# Mutating a nanobody against a bacterial cytoplasmic protein

The target is a cytoplasmic protein from bacteria, or possibly one domain of it.

Target sequence: MAKRNDATIPLPAESDPDKYRIVFENERVRVYDYKDKPGDKTKLHHHDAFILHTLSPFKRKLTFENGESVVREFKGGETIWSEAQNHIGENVGDTNTHVLIIELK

Starting nanobody, numbered sequentially like the target: QVQLVESGGGLVQAGGSLRLSCAASGSTLSDLIIGWYRQAPGKQRDFLAVINPDGETNYADSVKGRFTISRDNAKNTAYLQMNSLKVEDTAVYYCAAAYGWSLQFKYWGQGTQVTVSS

Folding the sequences together gives this model.
Amino acid sequence: MAKRNDATIPLPAESDPDKYRIVFENERVRVYDYKDKPGDKTKLHHHDAFILHTLSPFKRKLTFENGESVVREFKGGETIWSEAQNHIGENVGDTNTHVLIIELK
Amino acid sequence: QVQLVESGGGLVQAGGSLRLSCAASGSTLSDLIIGWYRQAPGKQRDFLAVINPDGETNYADSVKGRFTISRDNAKNTAYLQMNSLKVEDTAVYYCAAAYGWSLQFKYWGQGTQVTVSS
């Protein structure tokens, strides 16, 4: 399983507890219910490798620790894989974000 | 494995236009998210544009209105149309790809130089 790359970078529920709510956790997985609104921006946080399942349409800017960014637009009902990473997320659209994030320990 | 080859770079005067091409092989373009990035010497690699498999596009604010990403699935090729070029647009331009189910770009081209002269 993927490991946290830098232990000084907080986990999502540590950095942004108002947006990341743990809804399930065991020895293998941690599941976040994530919500935000247009204009919201997270602090820098660490994800273990994860599956993201979108529950609403939204547009998100991801800024990675190396300063690179990408703007992605999602529909509801998409299933996405990601490697472990450190990033800042920003809602740059005009709809709320709602996603499940299933991190693999 | 997906391979990407950029072309169309070169020398252009400020105010001019240039179209970059990104030919993909090893997968059909319709399965891929395609992005364009650039990197000037000593700077971070900058995001410019992305096109999803369904054709939805997004742009960095710095190029919105001047650059247009597009794709031609029949030719398995994506494009970056660059208009109103400025000296500050001088960089190596990279095409990047990922499968539609992946958050990060995994496949990168070798880059094509664009030089904008005043």

Nothing here is tested in the laboratory: all structures and effects on binding are computed predictions.

## Candidate 1

The combination p.Asn52Lys + p.Asn58His + p.Trp101Ser is predicted to be severely damaging. In the nanobody's CDR2, Asn52 only grazes target Arg72 and Glu73, while Asn58 hydrogen-bonds to target Lys59 and rests against Val71. In CDR3, Trp101 pairs its backbone with target Trp81. The mutant has no reliable pose, so no single mutation can be blamed. The starting design remains the template, the best design so far.

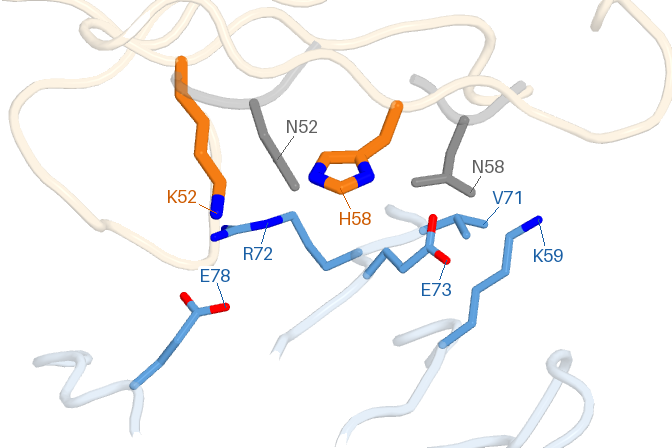
The p.Asn58His and p.Asn52Lys sites near target Lys59, Val71, Arg72 and Glu73, with old side chains gray, new ones orange and target residues blue. In every panel, a dashed line is a polar contact in that particular model; only those that persist from model to model count as bonds in the text.

## Candidate 2

With p.Asn52Gln alone, the modelled interaction gets stronger. Where asparagine hardly reaches the target, glutamine hydrogen-bonds to the backbone of target Glu73. One extra methylene probably brings the amide within range. This becomes the template.

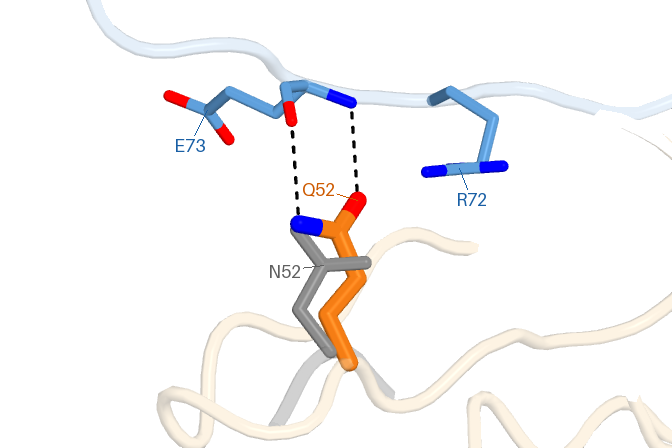
The p.Asn52Gln site with target Arg72 and Glu73.

## Candidate 3

The CDR2 mutation p.Glu56Phe is predicted to impair binding. Phenylalanine still lies against target Glu73 and removes the opposing pair of negative charges there, but the nanobody's Asn58 loses its hydrogen bond to target Lys59. That loss may outweigh the relief. The template keeps Glu56.

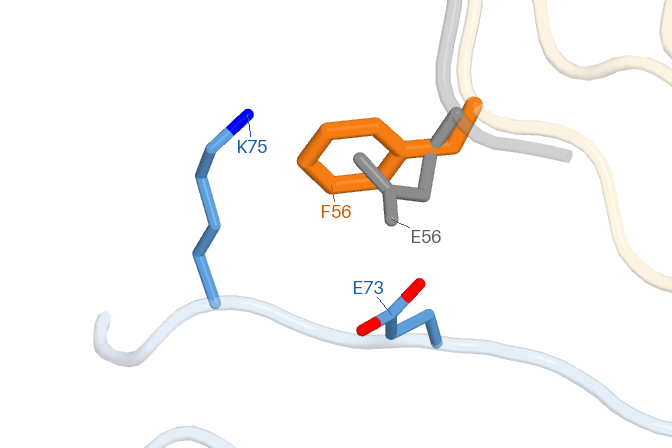
The p.Glu56Phe site with target Glu73 and Lys75.

## Candidate 4

In CDR1, p.Ile33Val is expected to enhance affinity. Valine settles against target Arg72, which the larger isoleucine only brushes, suggesting a better fit. The nanobody's Gln104 also gains packing with target Ser82, although its Leu103 loses target Phe50 and Phe74. Val33 joins the template.

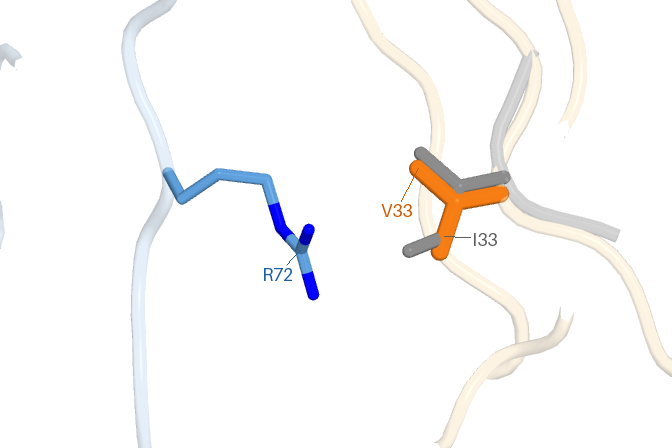
The p.Ile33Val site with target Arg72.

## Candidate 5

For p.Val50Arg + p.Leu103Trp, the predicted effect is strongly negative. The nanobody's Val50, in CDR2, skims target Val71. Its Leu103, in CDR3, nestles against target Leu62, Ile80 and Ser82 and makes backbone hydrogen bonds to Arg72 and Trp81. Both replacements add bulk and may crowd the interface, but no dependable pose emerges to check this. Neither is kept.

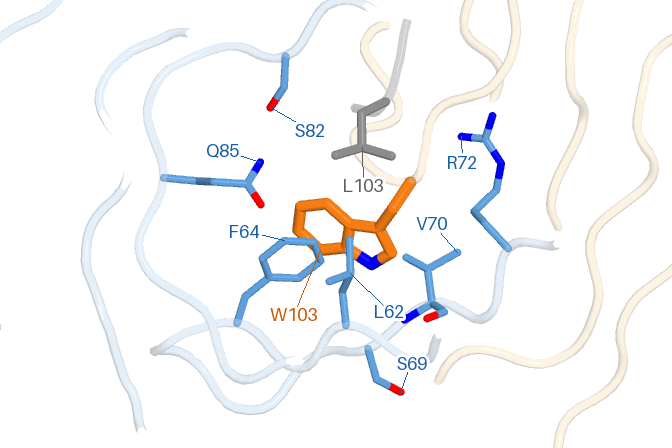
The p.Leu103Trp variant laid onto the earlier design's pose, near target Leu62, Phe64, Val70, Arg72 and Ser82.

## Candidate 6

On its own, p.Leu103Phe is predicted to impair binding severely. Again the complex cannot be placed with confidence. Both side chains are hydrophobic, so shape is the likely issue: a flat, rigid ring may suit the patch around target Leu62 and Ile80 less well than branched leucine. Leu103 stays.

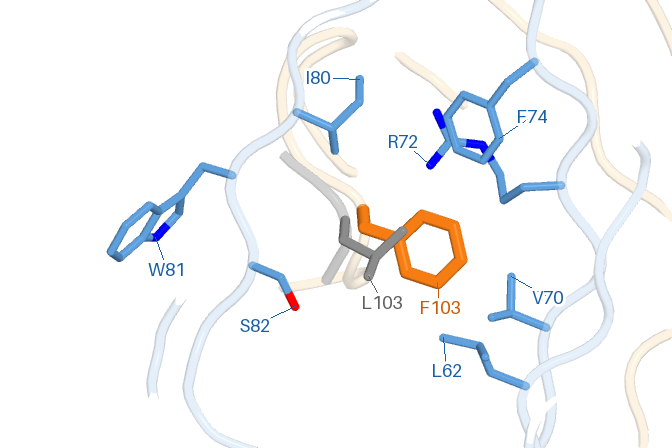
The p.Leu103Phe site among target Leu62, Phe74, Ile80, Trp81 and Ser82.

## Candidate 7

Under p.Val33Ile + p.Glu56Asp, the modelled interaction gets much weaker. Restoring isoleucine loosens the contact with target Arg72. Aspartate gains a salt bridge to target Lys75 but still sits near the like-charged Glu73, and the nanobody's Asn58 stops packing against target Lys59. The new salt bridge apparently cannot offset these losses, and the template is unchanged.

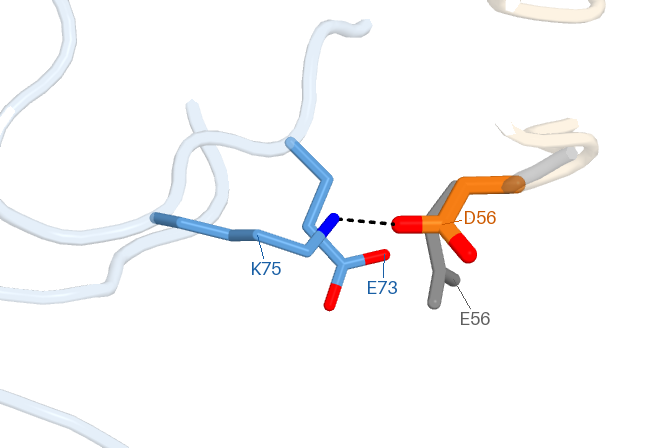
The p.Glu56Asp site with target Glu73 and Lys75.

## Candidate 8

Together, p.Glu56Phe + p.Asn58Tyr + p.Ser102Asp are predicted to be advantageous. Phe56 replaces a repulsive charge with packing across target Lys59, Arg72 and Glu73. Tyr58 gives up asparagine's contacts with target Lys59 and lies against Val71 and Val92. In CDR3, Asp102 preserves serine's backbone hydrogen bond to target Arg72, and Gly100 adds another, though a few framework contacts disappear.

Phe56 alone is unfavorable in candidate 3, so its value seems to depend on its surroundings. No one mutation can take the credit, and all three enter the template.

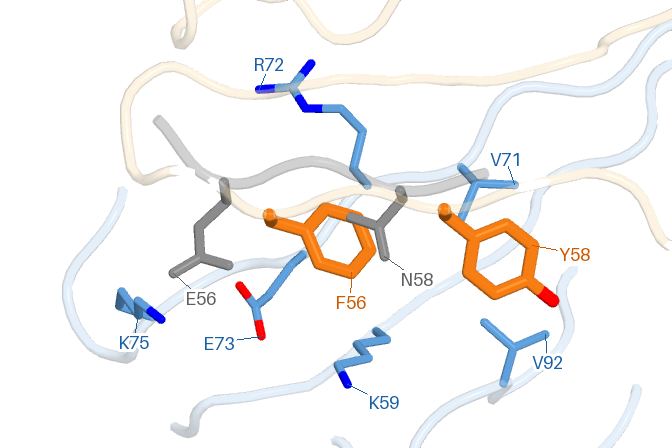
The p.Asn58Tyr and p.Glu56Phe sites with target Lys59, Val71, Arg72, Glu73 and Val92.

## Candidate 9

The pair p.Phe56Tyr + p.Tyr58Met is expected to reduce affinity sharply. It adds a hydroxyl to the ring covering target Lys59, Arg72 and Glu73, and swaps the ring on target Val71 and Val92 for a flexible chain. Without a trustworthy pose, the cause remains uncertain. The template retains Phe56 and Tyr58.

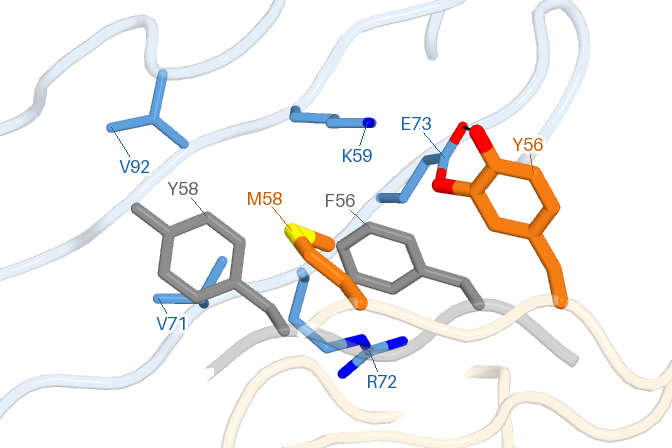
The p.Phe56Tyr and p.Tyr58Met sites near target Lys59, Val71, Arg72, Glu73 and Val92.

## Candidate 10

Combining p.Asp54Ser + p.Gln104Leu is predicted to improve binding. In CDR2, Ser54 sheds both a salt bridge to target Lys75 and a repulsion from Glu73, which it only grazes. In CDR3, Leu104 trades hydrogen bonds with target Ser82 and Glu83 for packing against Phe64, while neighboring Leu103 regains target Phe50. Less repulsion and more hydrophobic contact may both contribute. The pair is carried forward.

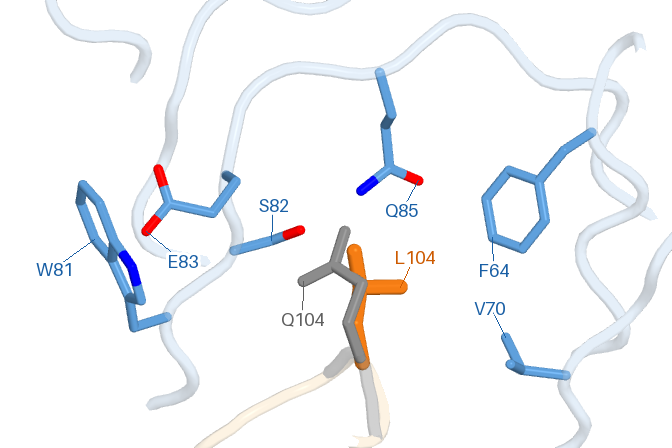
The p.Gln104Leu site with target Phe64, Ser82 and Glu83.

## Candidate 11

The double mutation p.Gln52Glu + p.Phe56Ser is predicted to be tolerated, with no clear gain. Glu52 turns glutamine's hydrogen bond with target Arg72 into a salt bridge and keeps the bond to the Glu73 backbone. Ser56 gives up the ring's broad packing but hydrogen-bonds to target Glu73. The polar gains plausibly balance the lost packing, and the template stands.

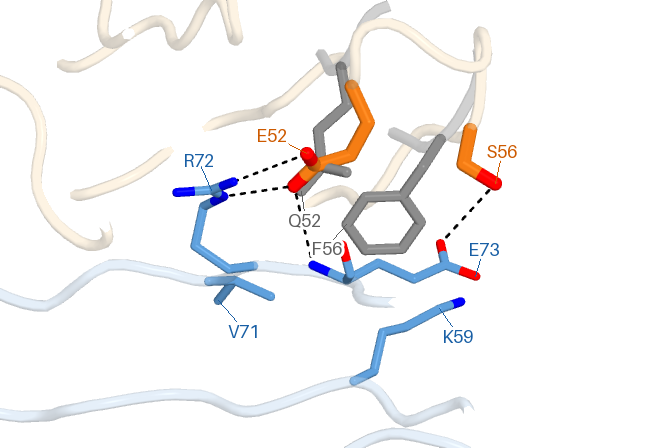
The p.Gln52Glu and p.Phe56Ser sites with target Lys59, Val71, Arg72 and Glu73.

## Candidate 12

The predicted effect of p.Val50Ala + p.Phe56Leu + p.Gly100Leu is strongly negative. Ala50 scarcely reaches target Val71, which valine packs against in the template. Leu56 leaves the target's Lys59 and Val71 to Glu73 surface and merely brushes Lys75. Leu100 keeps glycine's backbone bond to target Arg72, but the nanobody's Gln52 loses its hydrogen bond to that residue. Thinner CDR2 contact is a likely cause. None is adopted.

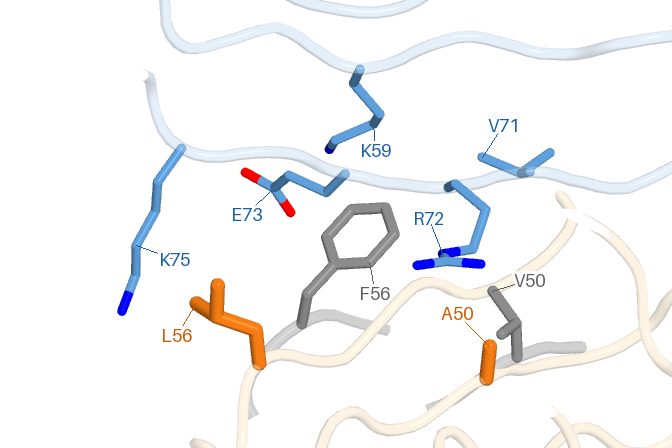
The p.Phe56Leu and p.Val50Ala sites with target Lys59, Val71, Arg72, Glu73 and Lys75.

## Candidate 13

With p.Leu104Met, the modelled interaction is essentially unchanged. Methionine retains leucine's contact with target Phe64 and also reaches Met1 and Val70. This position appears to accept either hydrophobic chain, and touching more residues brings no evident benefit. The template keeps Leu104.

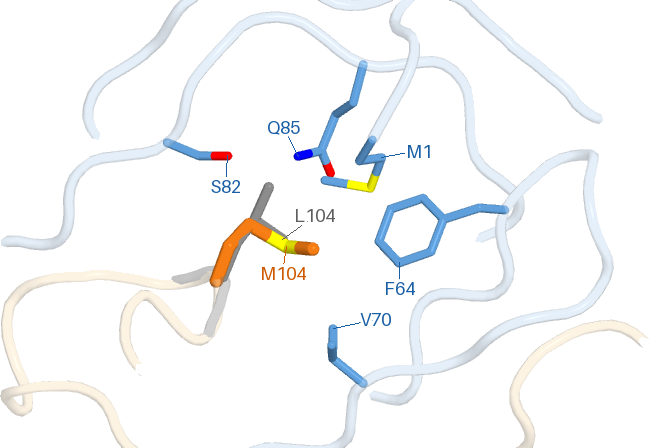
The p.Leu104Met site with target Met1, Phe64 and Val70.

## Candidate 14

The set p.Phe56Gln + p.Leu103Phe + p.Phe105Leu is predicted to be highly damaging. Gln56 holds only target Glu73, losing Lys59, Val71 and Arg72. In CDR3, Phe103 reproduces leucine's contacts, and Leu105 still meets target Val70. Reduced packing at position 56 may matter, as may the ring at 103, given candidate 6, but the contacts do not fully explain so large a drop. The template is retained.

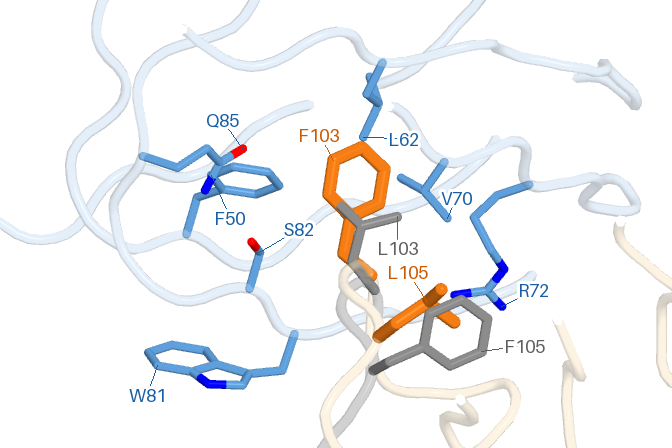
The p.Leu103Phe and p.Phe105Leu sites with target Phe50, Leu62, Val70, Trp81 and Ser82.

## Candidate 15

Introducing p.Tyr99Val + p.Leu103Phe is expected to reduce affinity. Position 99, in CDR3, makes no stable target contact with either side chain. Phe103 keeps its backbone bonds and gains packing with target Arg72, but loses Phe50 and Ser82. The nanobody's Gly100 also loses its bond to target Arg72. This fits a preference for leucine at 103, although Val99 could act indirectly. Both are set aside.

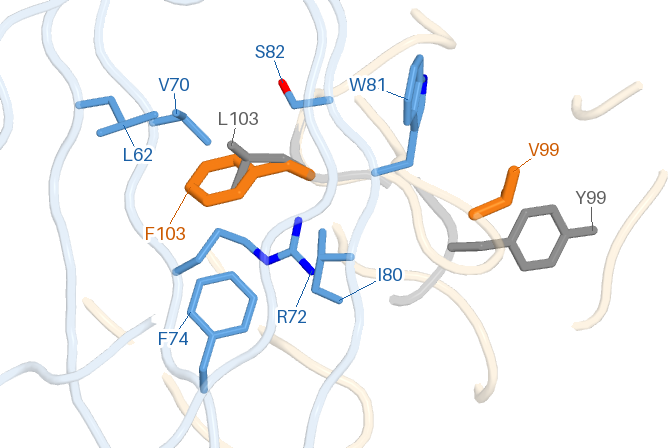
The p.Leu103Phe and p.Tyr99Val sites with target Leu62, Arg72, Phe74, Ile80 and Ser82.

## Candidate 16

The modelled interaction gets weaker with p.Gln52Asp + p.Phe56Glu + p.Gly100Leu. Asp52 exchanges glutamine's hydrogen bonds to target Arg72 and Glu73 for a salt bridge to Lys75. Glu56 packs only against target Glu73, while Leu100 preserves the backbone bond to Arg72. Both new carboxylates lie near the target's negative Glu73, so repulsion probably compounds the lost contacts. The template does not change.

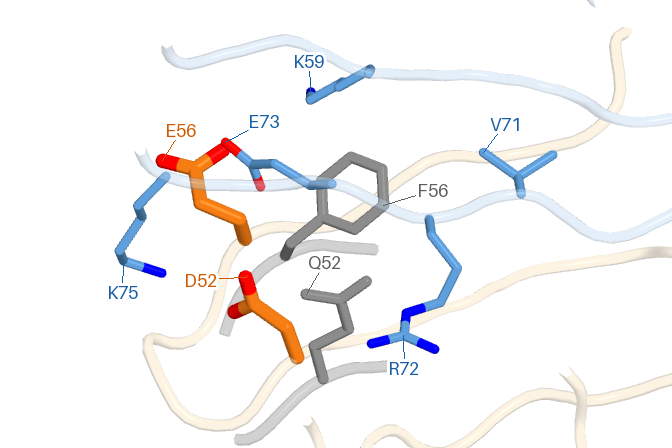
The p.Phe56Glu and p.Gln52Asp sites with target Lys59, Arg72, Glu73 and Lys75.

## Candidate 17

By itself, p.Phe56Tyr is predicted to impair binding. Tyrosine still touches target Lys59 and Glu73 but no longer Val71 or Arg72. Accommodating the hydroxyl may shift the ring, which could also contribute to the result for candidate 9. Phe56 stays.

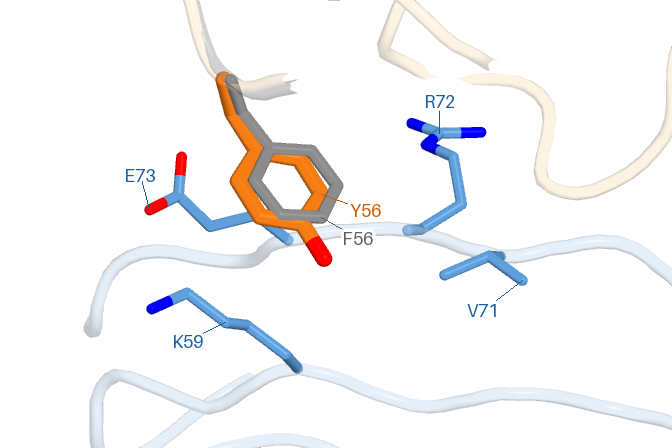
The p.Phe56Tyr site with target Lys59, Val71, Arg72 and Glu73.

## The resulting design

The best design overall is candidate 10, carrying p.Ile33Val + p.Asn52Gln + p.Asp54Ser + p.Glu56Phe + p.Asn58Tyr + p.Ser102Asp + p.Gln104Leu. Its interface is modelled with confidence, and its predicted binding is far better than that of the starting nanobody.

Final sequence: QVQLVESGGGLVQAGGSLRLSCAASGSTLSDLVIGWYRQAPGKQRDFLAVIQPSGFTYYADSVKGRFTISRDNAKNTAYLQMNSLKVEDTAVYYCAAAYGWDLLFKYWGQGTQVTVSS

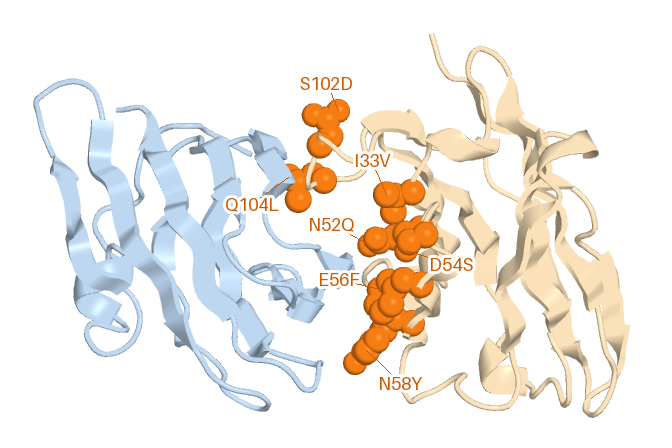
The whole final complex, with the target pale blue, the nanobody pale orange and side chains that differ from the start as orange spheres.

## What this target wants from a binder

The predictions favor a CDR3 that hydrogen-bonds through its backbone, at positions 100 to 103, to target Arg72 and Trp81. They favor leucine at 103, against target Phe50, Leu62, Phe74 and Ile80, and leucine or methionine at 104, against target Phe64. The nanobody's Phe105 covers target Val70, while its framework residues Tyr37, Arg45 and Phe47 hold target Glu68, Ser69 and Val71.

Along target Val71 to Glu73, the preferred nanobody residues are a compact valine at 33, a glutamine at 52 long enough to hydrogen-bond, and phenylalanine at 56 in the company of Tyr58. Glu52 with Ser56 is a comparable polar alternative.

The predictions argue against aromatic rings at nanobody position 103, tyrosine at 56, and giving up the packing at 56 without compensation. They also discourage acidic side chains that crowd target Glu73, even when these gain a salt bridge to Lys75.